Designing a minibinder against a DUF4258 domain-containing protein

A tyrosine stands out on one strand of the target, a DUF4258 domain-containing protein, with threonines beside it and lysines and arginines nearby. Our binder is a helical protein of 93 residues. All structures and outcomes here are computed, and none comes from an experiment.

Target sequence: MRIQFSRHAEFQMKLRDVSKEIVRTVVRKSEKTTHRDDRTIVAQKKVRWHARDVLCRVIYKKIDKNTIRIITTYITTKIDKYSL

Starting binder: NSGLSIKEQLKVLAAPMREIAKQVDPTSRSLANEILDPVEDADDKTSDDEADGYALAALGVLIYAKPGDPAVARVKDGLLEVHALIQEKKRQQ

Co-folded model of the target and the binder:
């Protein structure tokens, strides 16, 4: 599977110090994946970020059967909100 | 907005962002709704790092909005102000 990053995603990730490797890990080893429509998917995983345990949520679109594009991501400490 | 905290400034943007989200195509609405949820849920327990991330993520929704709409411009300016205030606060620490 090929993972592309939108220009916006790259921009915000650099500003937030969120590595591409963290985002790739969240997508590949997602603990909960939610399909919002045909092409919009939310992956999430607990990760270490700045020496803290946080939830990284990644919002991406399917481009084709083998390609996804990361649209945006954010970090939250409200892990229980997004459980289950 | 000198009387509002940074997080309050972010939270008040959620309602106009929901109105903008209604104007975008259906696939962008799902994206907007996912990004708006943490903005609406921000509170005094939300860290500056989280709020900054929410503001920057929310700017991505505006890529799909109608250019030239004054409501879009106001929301964009508000999100950039939240980001700027958080960066200034970090610089002072």
């Amino acid at each position: 599977m090929r993972i592309q990053f939108s220009r916006h995603a790259e921009f915000q990730m650099k500003l937030r110090d969120v590595s591409k490797e963290i985002v790739r890990t969240v997508v590949r080893k997602s603990e909960k994946t939610t399909h919002r429509d045909d092409r919009t998917i939310v992956a999430q995983k607990k990760v270490r970020w700045h020496a803290r345990d946080v939830l990284c949520r990644v919002i991406y679109k399917k481009i084709d059967k083998n390609t996804i594009r990361i649209i945006t991501t954010y970090i939250t400490t409200k892990i229980d909100k997004y459980s289950l | 907005n000198s009387g509002l905290s940074i997080k309050e400034q972010l939270k008040v943007l959620a309602a106009p962002m929901r109105e903008i989200a209604k104007q975008v195509d259906p696939t962008s609405r799902s994206l907007a709704n996912e990004i708006l949820d943490p903005v609406e849920d921000a509170d005094d327990k939300t860290s500056d790092d989280e709020a900054d991330g929410y503001a920057l993520a929310a700017l991505g929704v505006l890529i799909y909005a109608k250019p030239g709409d004054p409501a879009v411009a106001r929301v964009k300016d508000g999100l950039l102000e939240v980001h700027a205030l958080i960066q200034e606060k970090k610089r002072q620490q």

The binder's helices 2 and 3 meet at that tyrosine, the target's Tyr74. Each variant mutates the current lead, at first the starting binder, and is compared with it.

1. Q: Would p.Ala57Val + p.Leu59Ile be worth keeping? A: No, predicted binding declines sharply, and no reliable pose emerges. In helix 3, Ala57 grazes the target's His8, Gln12, Thr72 and Thr73, and Leu59 grazes His8. Branching near the backbone may crowd this face, but neither mutation can be blamed alone.

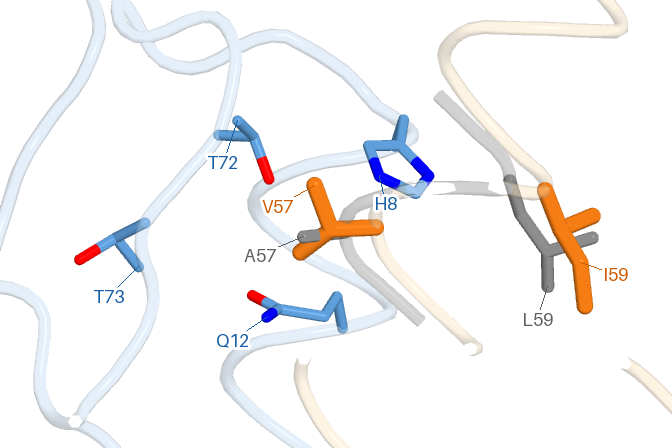
p.Ala57Val + p.Leu59Ile near target His8, Gln12, Thr72 and Thr73, with old side chains gray, new ones orange and target residues blue. Throughout, dashed lines are the polar contacts of just the one model drawn; the text follows the consensus of the predictions, so the two can differ.

2. Q: Should we worry about p.Glu50Phe? A: Yes, binding is predicted to worsen greatly. Glu50, in helix 3, hydrogen-bonds to the target's Thr76 and Thr77, including the backbone of Thr77. Phenylalanine's ring cannot make such bonds, which probably explains why the variant has no trustworthy pose.

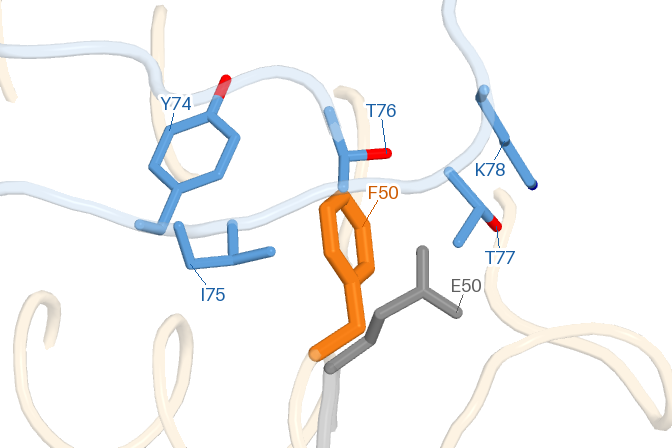
p.Glu50Phe, overlaid on the earlier pose, near target Thr76, Thr77 and Lys78.

3. Q: Does p.Glu34Leu reduce binding? A: Yes, the predicted drop is large, and the pose becomes uncertain. Glu34, in helix 2, forms salt bridges with the target's Arg36 and Arg57 while resting against Val42 and Ile59. Leucine could suit the greasy neighbors but offers the arginines no charge.

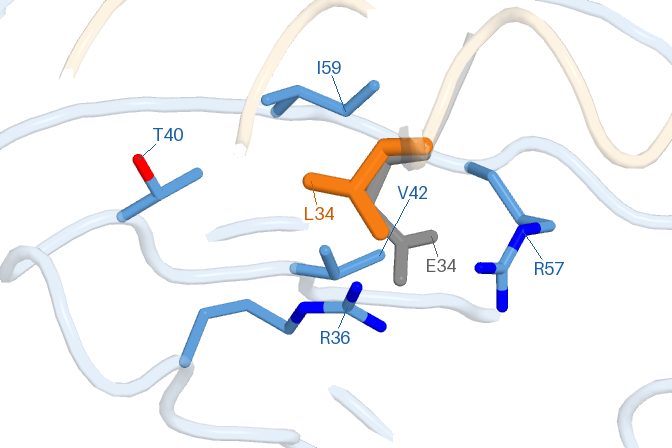
p.Glu34Leu near target Arg36, Val42, Arg57 and Ile59.

4. Q: Does p.Val61Ile strengthen or weaken the complex? A: It is predicted to strengthen it, and becomes the current lead. Neither side chain at this helix 3 position touches the target steadily, so the effect seems indirect. The binder's Arg29 and Ser30 gain backbone hydrogen bonds to target Asp38, and its Leu31 settles against target Thr40, while its Leu56 loses a backbone bond to target His8.

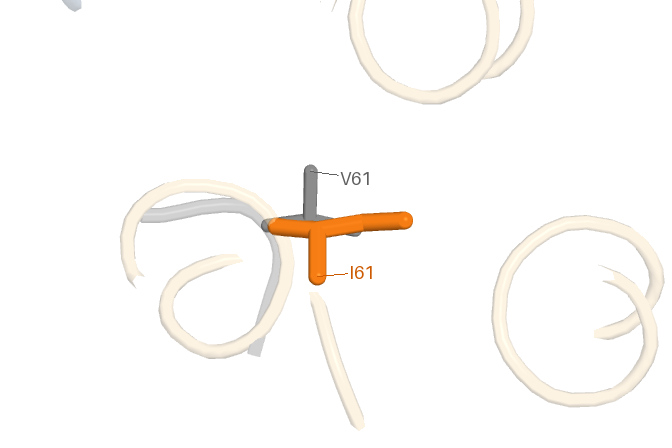
p.Val61Ile, with no target residue close enough to draw.

5. Q: Is p.Met17Gln worth adopting? A: Not especially; computed binding barely changes, and Met17 stays. This helix 1 position makes no lasting target contact with either side chain. The binder's Arg29 loses its backbone bond to target Asp38, apparently at little cost.

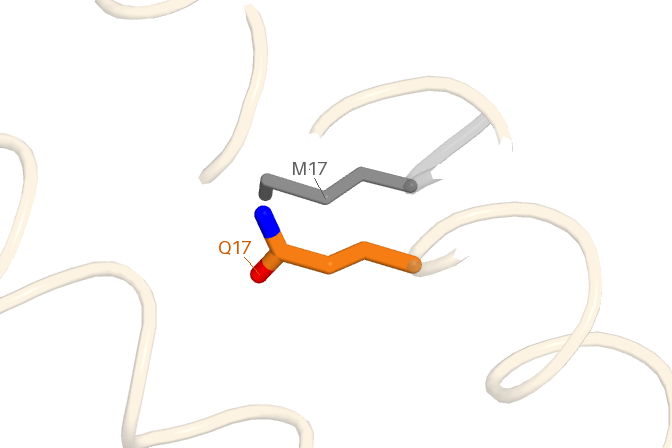
p.Met17Gln, with no target residue within drawing range.

6. Q: Might p.Leu59Ala wreck binding? A: No, it is expected to enhance it, and joins the current lead. Leu59 only brushes the target's His8 and Phe11, and alanine still brushes His8. Trimming may let the helices settle differently: binder residues Glu34, Ile35 and Thr46 gain contacts with target Arg36, Ile59 and Lys78, respectively, although backbone bonds to target Asp38 and Lys61 disappear.

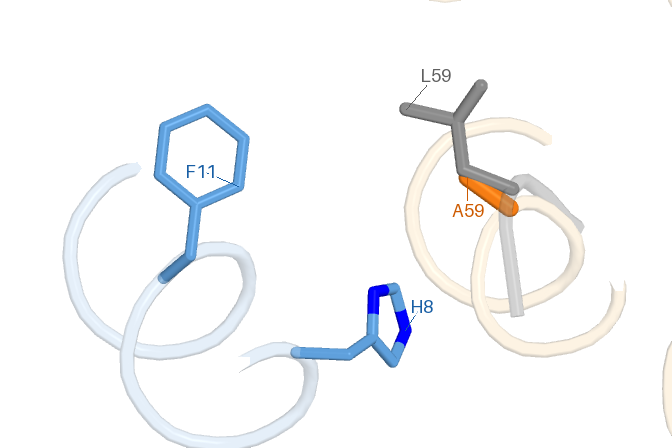
p.Leu59Ala near target His8 and Phe11.

7. Q: Does p.Tyr54Glu reduce binding? A: Yes, severely in the prediction, which yields no dependable pose. Tyr54, in helix 3, lies against the target's Tyr74 and Thr76 and hydrogen-bonds to Thr76. In the current lead, glutamate apparently cannot make up for losing that broad ring.

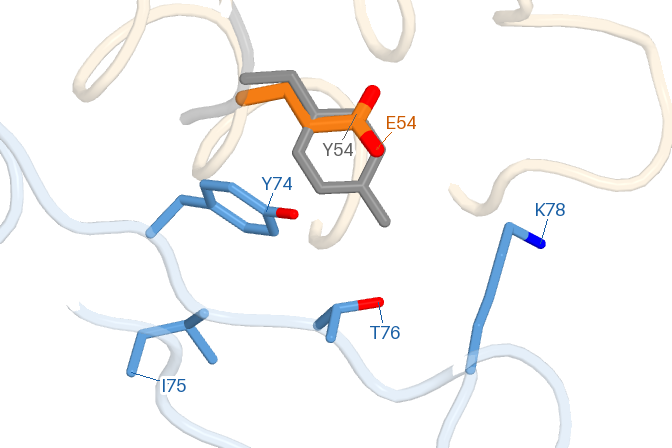
p.Tyr54Glu, overlaid on the earlier pose, near target Tyr74, Thr76 and Lys78.

8. Q: Does p.Leu56Phe strengthen or weaken the complex? A: It weakens the modelled complex and is dropped. Leu56, in helix 3, nestles against the target's Leu15 and Arg16. Phenylalanine keeps Leu15 and the backbone bond to His8 but trades Arg16 for Phe11, while the binder's Leu80 loses Phe11. The ring may be displacing a useful neighbor.

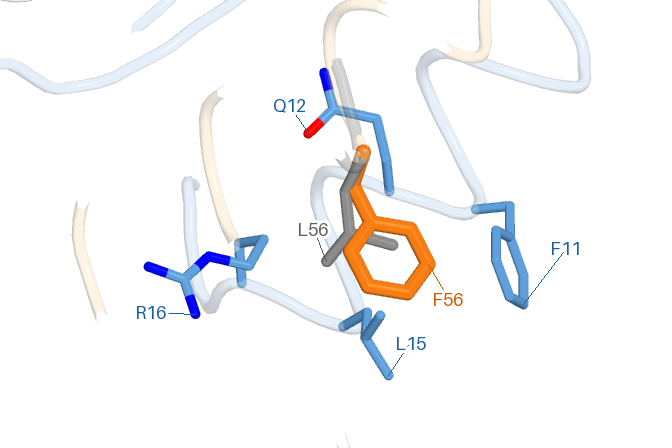
p.Leu56Phe near target Phe11, Leu15 and Arg16.

9. Q: Would we keep p.Tyr64Leu? A: No, predicted binding declines. Tyr64, in helix 3, just reaches the target's Lys61, whereas leucine holds no steady contact. Elsewhere, the binder's Ile35 leaves target Ile59 and Thr72, and its Asp37 gains a salt bridge to target Lys81. These mixed changes do not clearly explain the decline.

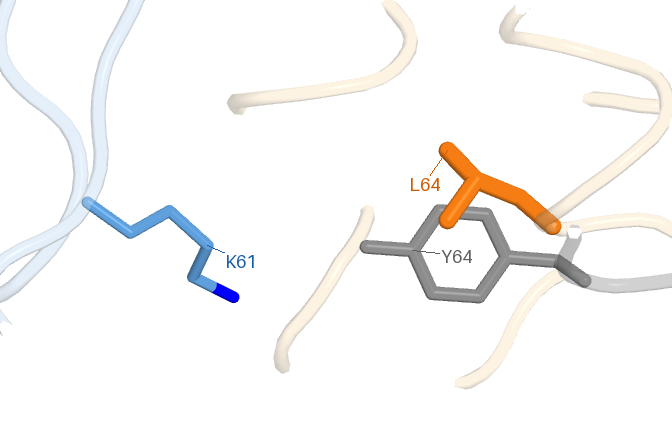
p.Tyr64Leu near target Lys61.

10. Q: Is p.Leu56Tyr cause for concern? A: Yes, binding is predicted to worsen markedly. Tyrosine lies against the target's Gln12 and Leu15, giving up leucine's contact with Arg16 and its backbone bond to His8. The binder's Asp25 also comes near the like-charged target Asp38. Both aromatic replacements lose Arg16, suggesting that this spot suits leucine's shape better than a ring.

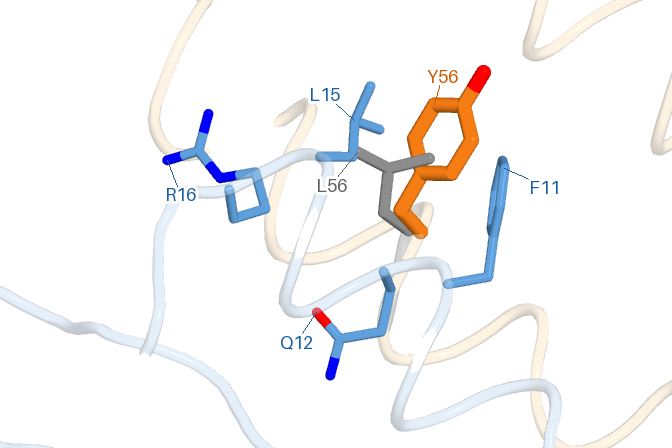
p.Leu56Tyr near target Gln12, Leu15 and Arg16.

11. Q: Does p.Gly53Leu reduce binding? A: Yes, computed binding falls steeply, leaving no credible pose. Gly53 sits where helix 3 skims the target's Arg16 and Tyr74. Glycine permits a very close approach, and leucine probably has no room.

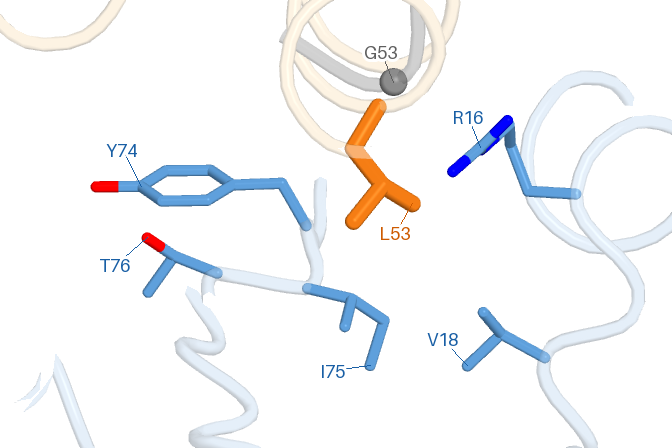
p.Gly53Leu, overlaid on the earlier pose, near target Arg16, Tyr74 and Ile75.

12. Q: Does p.Glu34Phe strengthen or weaken the complex? A: It is predicted to weaken it greatly. Phenylalanine still touches the target's Arg36 and Val42, but the salt bridges to Arg36 and Arg57 vanish. Together with the leucine variant, this suggests that packing cannot replace the charge.

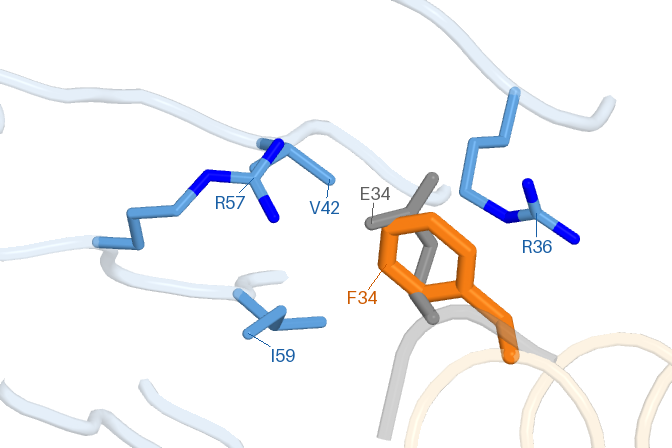
p.Glu34Phe near target Arg36, Val42 and Arg57.

13. Q: Is p.Ile35Asn + p.Tyr54Val worth adopting? A: No, predicted binding declines drastically, with no convincing pose. Ile35, in helix 2, covers the target's Ile59 and Thr72, a role ill suited to polar asparagine. Valine lacks Tyr54's reach toward target Tyr74 and its hydroxyl for Thr76. Either change, or both, could be responsible.

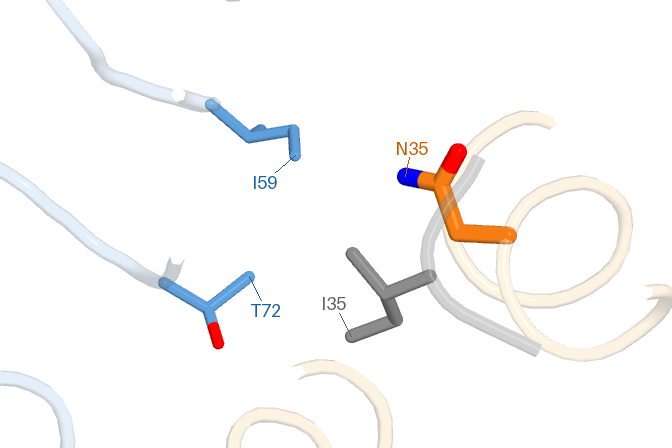
p.Ile35Asn, overlaid on the earlier pose, near target Ile59 and Thr72.

14. Q: Should p.Glu50Leu + p.Gly53Ser worry us? A: Yes, binding is expected to worsen. Leu50 merely grazes the target's Ile75 and Thr77, losing glutamate's hydrogen bonds to Thr77. Ser53 skims target Arg16 and Tyr74 as glycine does, adding Ile75, and the pose shifts. Lost bonds and added bulk are both plausible causes, and this variant cannot separate them.

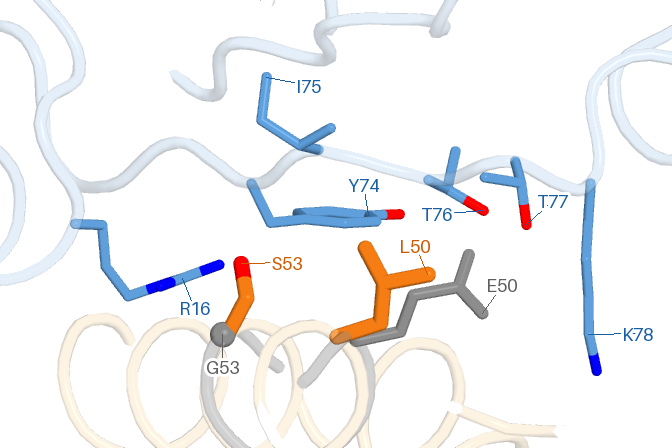
p.Glu50Leu + p.Gly53Ser near target Arg16, Tyr74, Ile75 and Thr77.

15. Q: Does p.Pro38Asp + p.Tyr54Glu reduce binding? A: No, it increases predicted binding, and both mutations enter the current lead. In helix 2, Pro38 rests on the target's Tyr74; aspartate instead forms a salt bridge with Lys81, hydrogen-bonds to Tyr82 and lies against Lys78. Glu54 gives up target Thr76 but keeps Tyr74 and pairs with Lys78. The pose shifts, bringing the binder's Thr27 onto target Arg36 and Asp37. Since p.Tyr54Glu alone fares badly, Asp38 seems to enable an arrangement in which both acids meet lysines, though it is never tested alone.

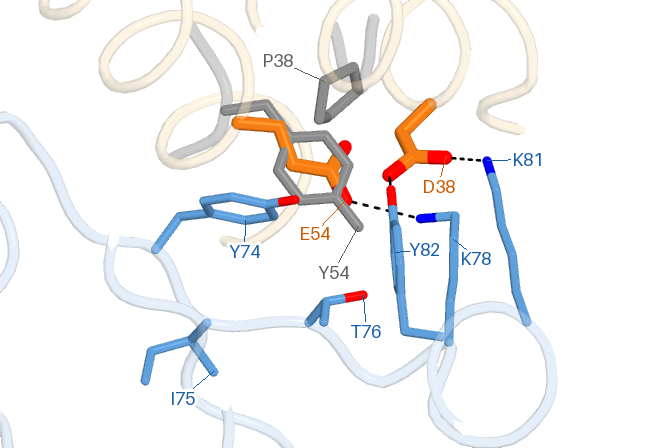
p.Pro38Asp + p.Tyr54Glu near target Tyr74, Lys78, Lys81 and Tyr82.

16. Q: Does p.Leu31Trp + p.Ile63Asp strengthen or weaken the complex? A: It weakens it considerably in the prediction. In helix 2, Leu31 touches the target's Arg36 and Ile59; tryptophan leaves Arg36 and spreads over Ile59, Ile71 and Thr72. In helix 3, Asp63 replaces isoleucine's packing on target His8 with a hydrogen bond. The binder's Thr27, Ile61 and Tyr64 all lose contacts, so bulk, charge or both may disturb the fit.

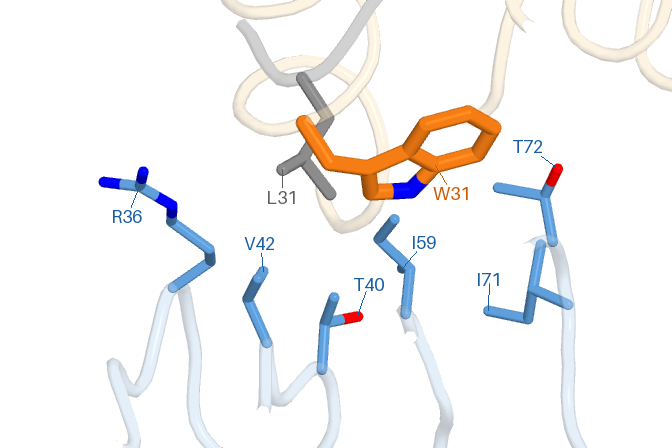
p.Leu31Trp near target Arg36, Ile59, Ile71 and Thr72.

17. Q: Would p.Glu34Arg + p.Glu54Lys be worth keeping? A: No, computed binding collapses, and no pose is reliable. Glu34 pairs with the target's Arg36 and Arg57, and Glu54 with its Lys78. Reversing both charges presumably turns attraction into repulsion, although each mutation's share is unknown.

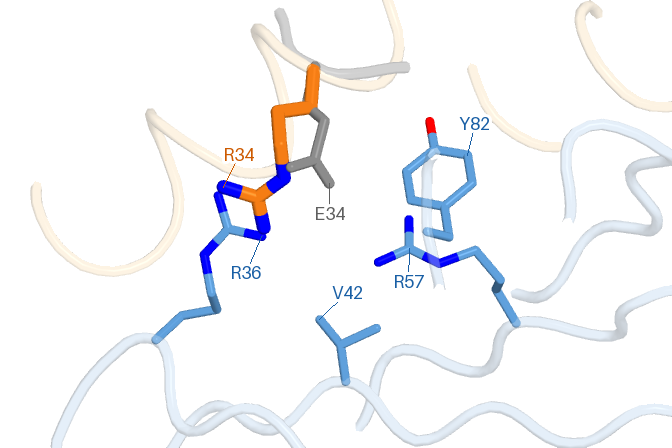
p.Glu34Arg, overlaid on the earlier pose, near target Arg36, Arg57 and Tyr82.

18. Q: Could p.Leu31Val spoil binding? A: No, it seems to leave predicted binding alone, and Leu31 stays. Valine touches the target's Arg36 and Ile59 just as leucine does, so a smaller hydrophobic side chain appears sufficient.

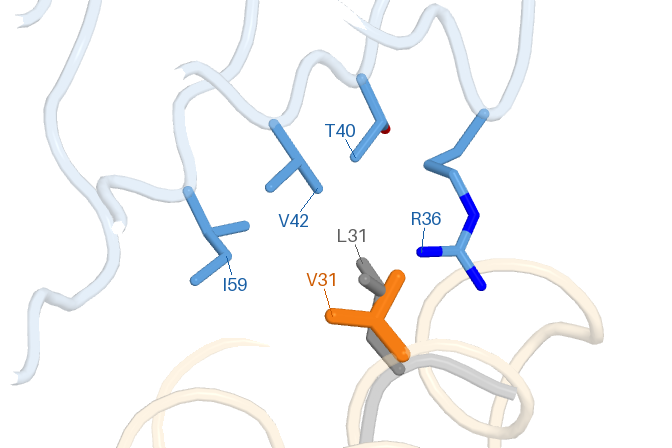
p.Leu31Val near target Arg36 and Ile59.

The best design is variant 15, carrying p.Pro38Asp + p.Tyr54Glu + p.Leu59Ala + p.Val61Ile. It is predicted to bind far better than the starting binder, and its interface is modelled with confidence.

Final binder: NSGLSIKEQLKVLAAPMREIAKQVDPTSRSLANEILDDVEDADDKTSDDEADGEALAAAGILIYAKPGDPAVARVKDGLLEVHALIQEKKRQQ

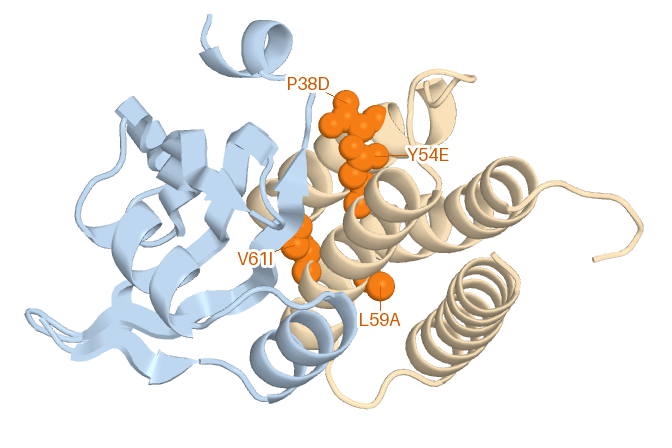
The final complex, with the target pale blue, the binder pale orange and side chains that differ from the start as orange spheres.

What does this target want? The predictions favor well-placed acids on the binder: Glu34 for the target's Arg36 and Arg57, Glu50 for its Thr76, Thr77 and Lys78, and Asp38 together with Glu54 for its Lys81, Tyr82 and Lys78.

They also favor modest hydrophobic side chains: leucine or valine at binder position 31 against target Ile59, and Leu56 against target Leu15 and Arg16. In the final model, the binder's Ile35 and Ala57 meet target Tyr74, its Ile61 meets Thr72, and its Tyr64 lies against Ser6, Lys61, Arg69 and Ile71. Binder positions 53 and 59 do best small, as glycine and alanine.

The predictions discourage hydrophobic replacements for the binder's Glu34 or Glu50, reversing the charges at 34 and 54 together, aromatic rings at 56, bulk at 53, leucine at 64, and Glu54 without Asp38.